Stepwise mutation of a minibinder against a BolA-like protein

The starting design was a 64-residue minibinder that laid its first strand alongside a strand of its target, a BolA-like protein from Kickxellaceae. All structures and outcomes described here came from computation, and none was measured in an experiment.

Target sequence: MVTADEIESLIQTNIGDIHKIQIEDVSGGCGSMFNVMIVSDKFKGLMRLKQHKLVHQALGDKMKELHALTLKLYTEEQYQKTVSESAEAADKSQ

Starting design: QNPNDPYTDVVFRADGRSWILEHNETRDRYRLYVAPADWTDEKEFRRVRRSKRRLRRMWRALTQ

Here is the predicted structure of the unmutated complex.
Amino acid sequence: MVTADEIESLIQTNIGDIHKIQIEDVSGGCGSMFNVMIVSDKFKGLMRLKQHKLVHQALGDKMKELHALTLKLYTEEQYQKTVSESAEAADKSQ
Amino acid sequence: QNPNDPYTDVVFRADGRSWILEHNETRDRYRLYVAPADWTDEKEFRRVRRSKRRLRRMWRALTQ
Repeated sequence: MVTADEIESLIQTNIGDIHKIQIEDVSGGCGSMFNVMIVSDKFKGLMRLKQHKLVHQALGDKMKELHALTLKLYTEEQYQKTVSESAEAADKSQ
Repeated sequence: QNPNDPYTDVVFRADGRSWILEHNETRDRYRLYVAPADWTDEKEFRRVRRSKRRLRRMWRALTQ
């Protein structure tokens, strides 16, 4: 069984430069499916497939214990754009 | 690929291999990639072509 703490520890150790990370078990508590959001400038300049490869490599053999891993990967700049766009939308809707 | 498009990707294991199902929400476009069975860091994921209907069905099964 894989835990969110294990996933975070591997990502912090093997990728590094983690500005923000959010991990949510979406398998009903079974520890087999997670939603993972990572903000890191280690992703800067990499094509999306290379970014996913970094996460896959960071998890290593733990990937074999997961059914699925849903990923949202950002640089700090990309993440800040999503935050700014969400704040603008919320303000205008009020 | 446009890095600002909203992507959600699912990494999963099947047939002894690692797969990535990439979804671009803005364009409603799916792409499927597979890694070699022997999981080496030196090998690249390769695109596998499937119909959009098949990829959407796969997406729903993996995320629902």

Backbone hydrogen bonds joined binder D9 to target L71 and binder V11 to target L69. Beside this pairing lay a target helix bearing R48, L49, H52, K53 and H56. Binder D9 formed a salt bridge with its R48 and a hydrogen bond with its H52, while binder Y7, Y33, I20 and W39 rested against target R48, L49, H52 and H56, respectively. A binder loop reached target K53 through D41 and E44.

1. The first mutation, K to T at position 43, left predicted affinity essentially unchanged. The lysine in this binder loop had only grazed target K53, whereas the threonine made a backbone hydrogen bond to it, and binder W39 also settled against K53. These contacts brought no clear benefit, so the starting sequence remained the working design.

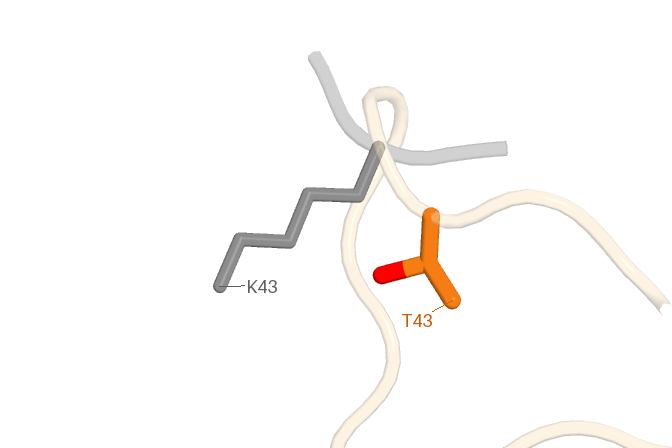
K to T at position 43, with the old side chain gray and the new one orange; target residues, blue in close-ups, are too distant to appear here. Throughout, dashed lines are the polar contacts of just the one model drawn; the discussion ignores those that don't recur across predictions.

2. Changing E to D at position 42 was computed to be neutral. Both acids made only glancing contact with target K53 from the loop, so shortening the side chain probably sacrificed little. Binder W39 again gained contact with that lysine.

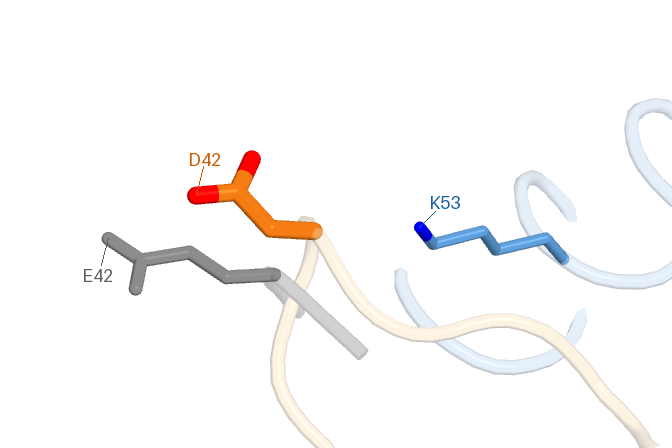
E to D at position 42, shown with target K53.

3. With F to I at position 12, the design performed about as before in silico. The phenylalanine on the first strand had lain against target A68, while isoleucine only brushed A68 and H67. New contacts elsewhere, including binder R13 with target L66 and binder P3 with target Q78, may have offset the looser fit.

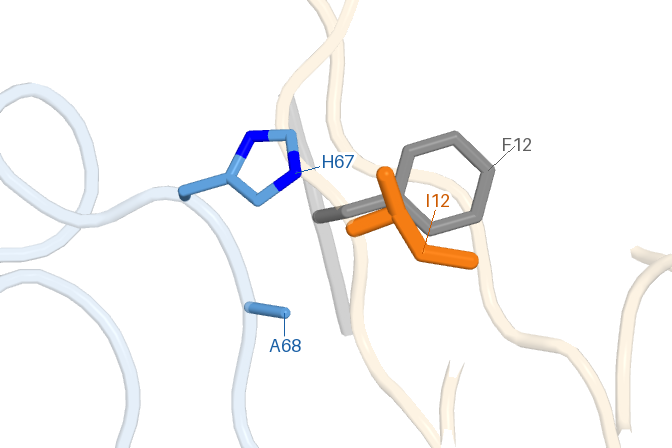
F to I at position 12, beside target H67 and A68.

4. Mutating N to Y at position 4 made no appreciable difference to predicted binding. The asparagine had just reached target K81, and the longer tyrosine lay against target E85 and hydrogen-bonded to it. A bond from a loop near the chain end may earn little because water competes for the same groups.

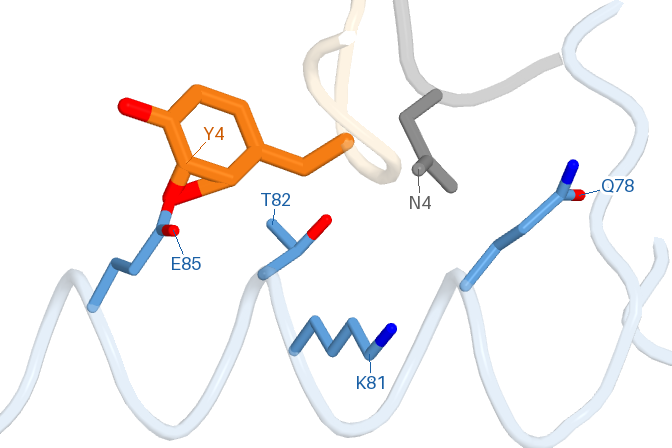
N to Y at position 4, with the old binder overlaid on the new pose near target Q78, K81, T82 and E85.

5. Predicted affinity held steady after V to H at position 11. Histidine kept the backbone bond to target L69 and the contact with target M63, but lost valine's packing against target L71. This strand position could evidently accommodate a larger, more polar side chain.

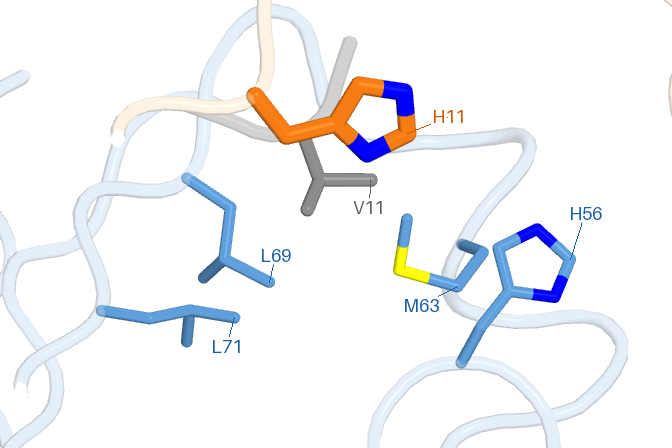
V to H at position 11, among target H56, M63, L69 and L71.

6. The mutation N to G at position 4 was neutral in silico. Glycine gave up the faint contact with target K81 and made no lasting replacement. Together with the tyrosine result, this suggested that the side chain here contributed little.

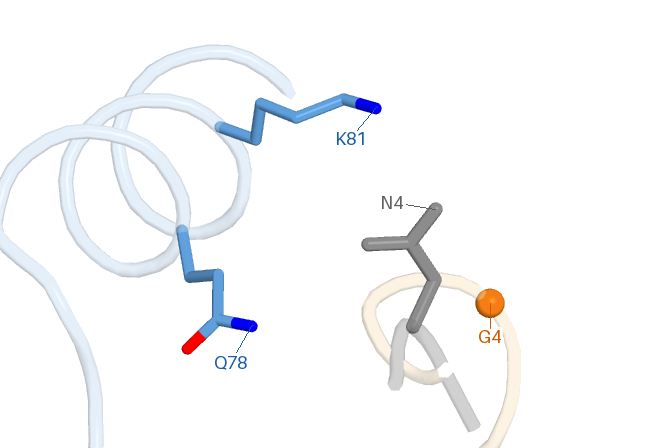
N to G at position 4, shown with target Q78 and K81.

7. Changing Q to N at position 1 neither raised nor lowered predicted affinity. The terminal glutamine had skimmed target R48, and the shorter amide had no consistent partner, so the original contact appeared dispensable.

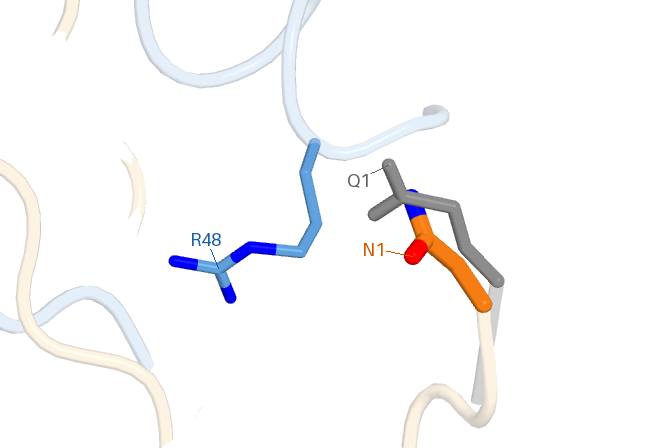
Q to N at position 1, near target R48.

8. The variant with V to L at position 10 matched the working design in silico. Valine sat on the pairing strand in light contact with target A68, L69 and T70. Leucine also reached target M33, but just as lightly, and probably buried little extra surface.

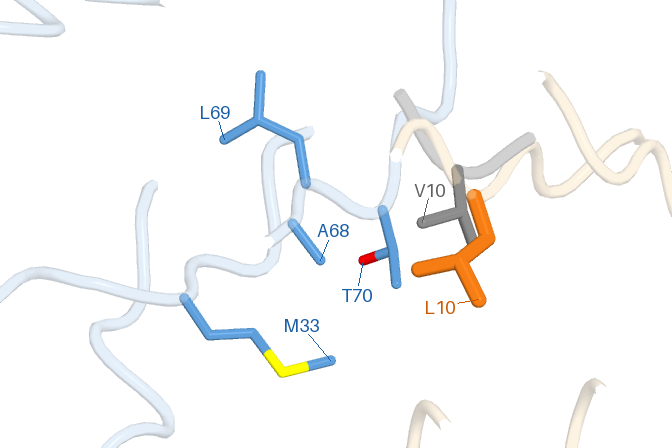
V to L at position 10, alongside target M33, A68, L69 and T70.

9. For Q to K at position 1, computed binding was about the same. Lysine lost the marginal contact with target R48, a residue of like charge. Binder N4 and W39 came to rest against target K81 and K53, respectively, without a net gain.

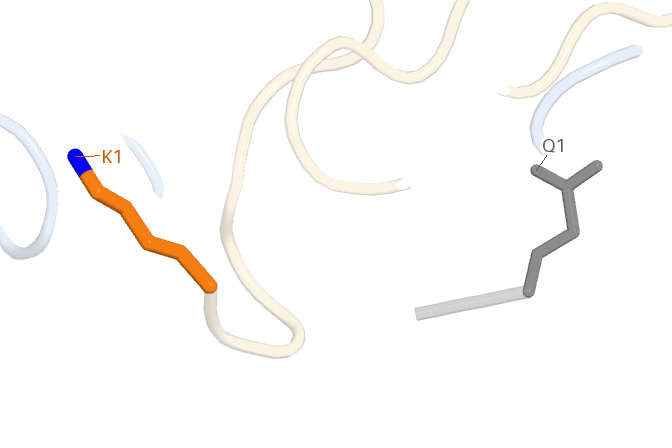
Q to K at position 1, with the old binder overlaid on the new pose and no target residue near enough to draw.

10. Mutating Y to F at position 7 had no clear effect on predicted affinity. Either ring lay against target R48 from the first strand. Aromatic faces suit arginine's flat, charged end, and the result implied that the tyrosine hydroxyl was unnecessary.

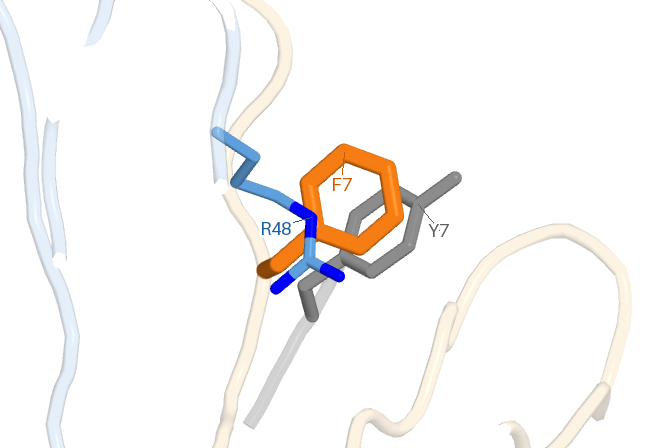
Y to F at position 7, beside target R48.

11. The change of D to E at position 9 was computed to be neither favorable nor unfavorable. Glutamate preserved the salt bridge to target R48, the hydrogen bond to target H52 and the backbone pairing with target L71. The binder loop gained contacts with target K50 and K53, while binder T8 lost target K72. Either acid seemed to serve, and the working design was still the starting sequence.

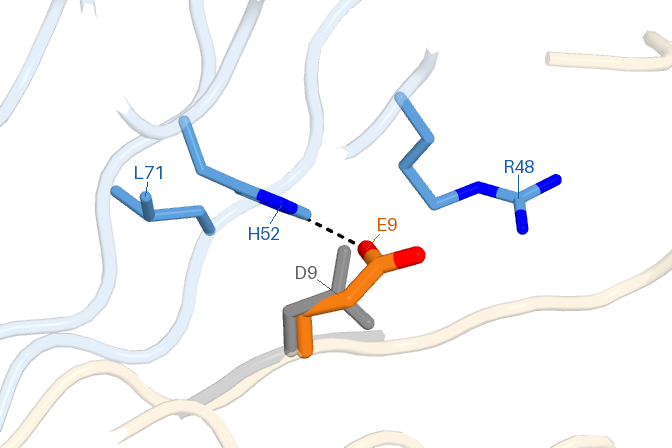
D to E at position 9, with target R48, H52 and L71.

12. Predicted affinity fell sharply with I to A at position 20. Isoleucine on the second strand had pressed against target H52, and the alanine variant could not be placed reliably on the target. A lone methyl group probably left too little hydrophobic bulk to support the target helix. The mutation was discarded.

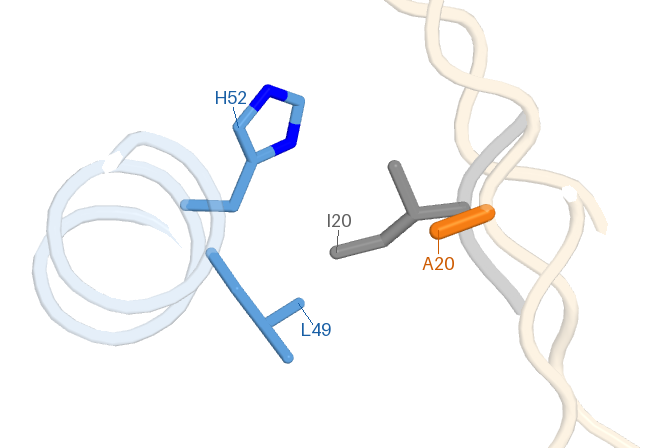
I to A at position 20, near target L49 and H52.

13. The mutation V to R at position 11 was predicted to weaken binding greatly. Valine had fitted against the nonpolar target residues M63 and L71, whereas arginine yielded no dependable model of the complex. The long, charged side chain may have been hard to accommodate in this particular sequence, and valine stayed.

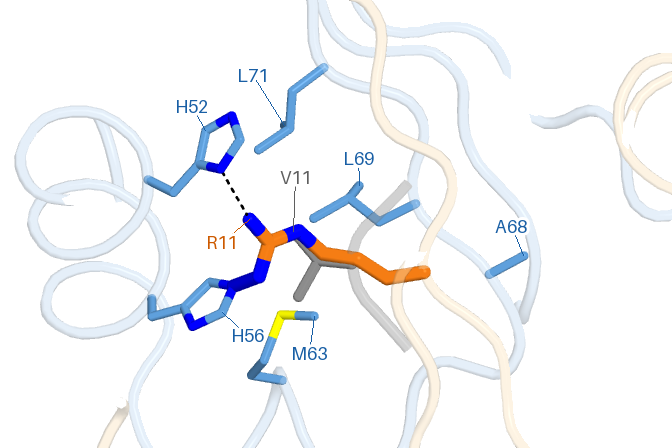
V to R at position 11, shown with target H52, H56, M63, L69 and L71.

14. Combining V to P at position 11 with R to E at position 29 gave a design that underperformed by a wide margin in silico. Its placement on the target was uncertain. Proline lacks an amide hydrogen and distorts strands, so it may have disrupted the pairing with target L69. Binder R29, on the third strand, had no regular target partner, but its share in the loss could not be separated. Neither mutation was kept.

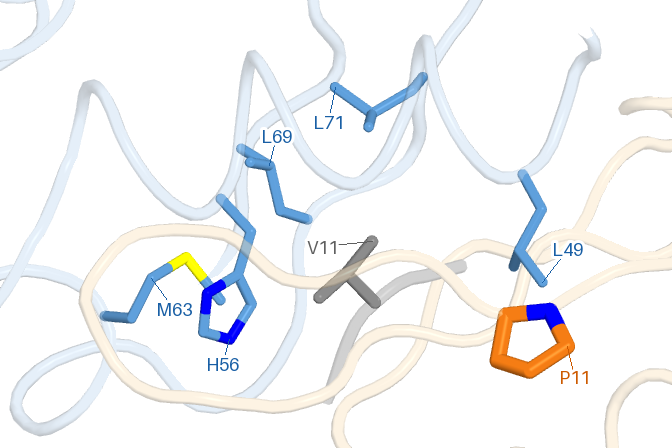
V to P at position 11, with the variant overlaid on the earlier pose near target L49, H56, M63, L69 and L71.

15. With P to I at position 6, predicted affinity rose sharply. Neither residue held a consistent target contact, and the one gain, binder W39 against target K53, had also appeared in neutral steps. The contacts therefore did not explain the result. Removing proline may have freed the backbone just before the pairing strand. This variant became the working design.

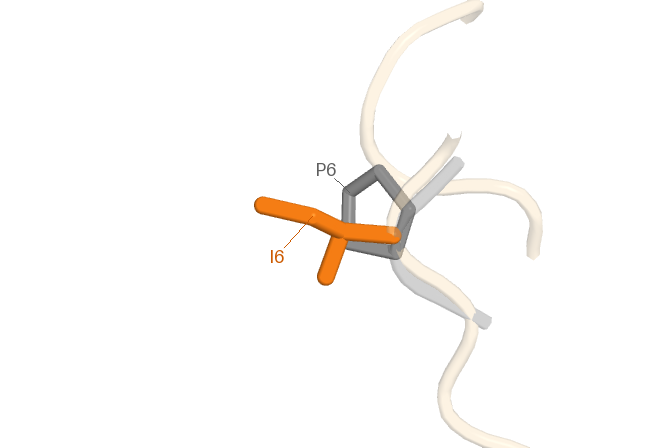
P to I at position 6, with no target residue within drawing range.

16. Changing F to M at position 45 left computed binding level with the new working design. The loop phenylalanine had touched target L49 in the starting complex but no longer did so consistently. Methionine restored that hydrophobic contact without evident benefit and was not retained.

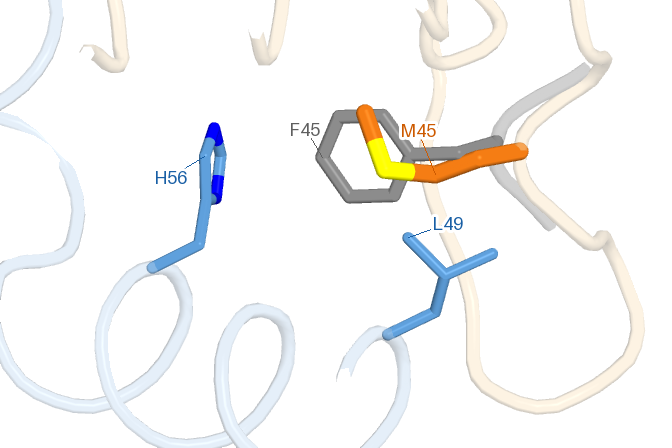
F to M at position 45, near target L49 and H56.

17. The mutation V to R at position 11, now made alongside binder I6, was predicted to strengthen binding. Arginine kept the backbone bond to target L69 and the packing against target M63, gave up target L71 and hydrogen-bonded to target H56. Its nonpolar stem plausibly stood in for valine while its tip reached a polar partner. Binder Q1, P3 and R13 gained hydrogen bonds to the target, and binder S18 and D41 lost theirs. Only position 6 distinguished this variant from that of step 13, so the effect of arginine apparently depended on its background. It was carried forward.

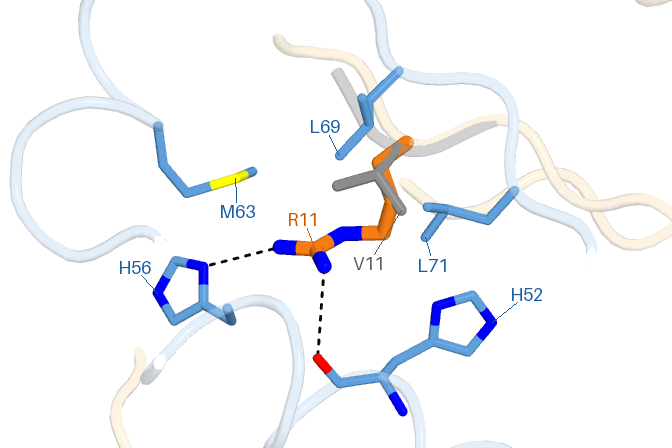
V to R at position 11, among target H52, H56, M63, L69 and L71.

18. The pair E to L at position 22 and W to F at position 59 outperformed the working design in silico. On the second strand, leucine traded a salt bridge with target R48 for packing against it, perhaps affordable because binder D9 already paired with that charge. Position 59, in the binder helix, had no persistent target contact before or after. Binder I6 met target Y74, binder R11 met target L71, and binder R13 exchanged its bond to target K64 for backbone pairing with target H67. Binder V10 and F45 lost their packing. Both mutations were kept, and neither could be credited alone.

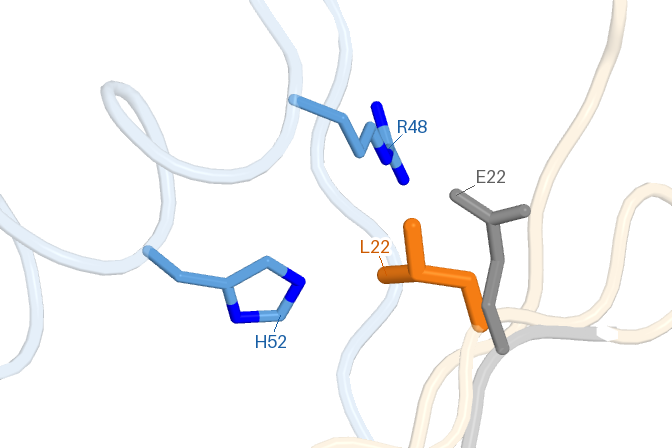
E to L at position 22, beside target R48 and H52.

The best design thus carried I6, R11, L22 and F59. Its predicted affinity was far higher than that of the starting design, and its interface was modelled with confidence.

Final design: QNPNDIYTDVRFRADGRSWILLHNETRDRYRLYVAPADWTDEKEFRRVRRSKRRLRRMFRALTQ

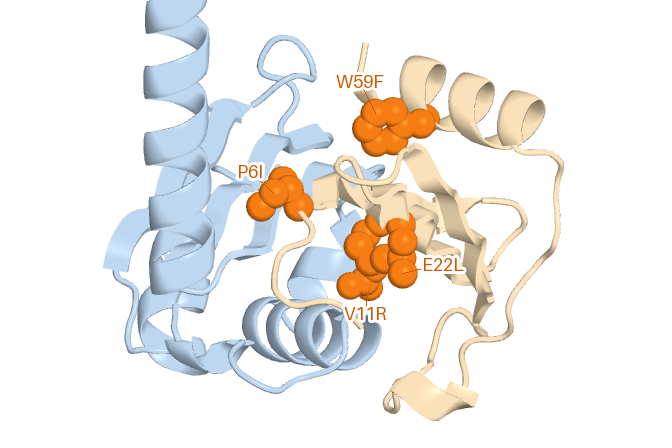
The whole final complex, with the target pale blue, the binder pale orange and the side chains that differ from the start as orange spheres.

Overall, the predictions favored a binder strand whose backbone paired through positions 9, 11 and 13 with target L71, L69 and H67, together with side chains covering the neighboring target helix. Around target R48 and H52, this meant an acid at binder position 9, an aromatic ring at 7 and a bulky hydrophobic residue at 20. Leucine at 22 was favored too, though tested only with phenylalanine at 59. Isoleucine was strongly preferred to proline at binder position 6, and only in its presence was arginine favored at 11. In the final model, binder Y33, W39, D41 and E42 completed the cover of the helix, with the rings supplying packing and the acids meeting target lysines.

The predictions argued against alanine at binder position 20, against arginine at 11 while proline remained at 6, and probably against proline within the pairing strand. The substitutions tried at binder positions 1, 4, 10, 12, 42, 43 and 45 changed little, even when they added a contact.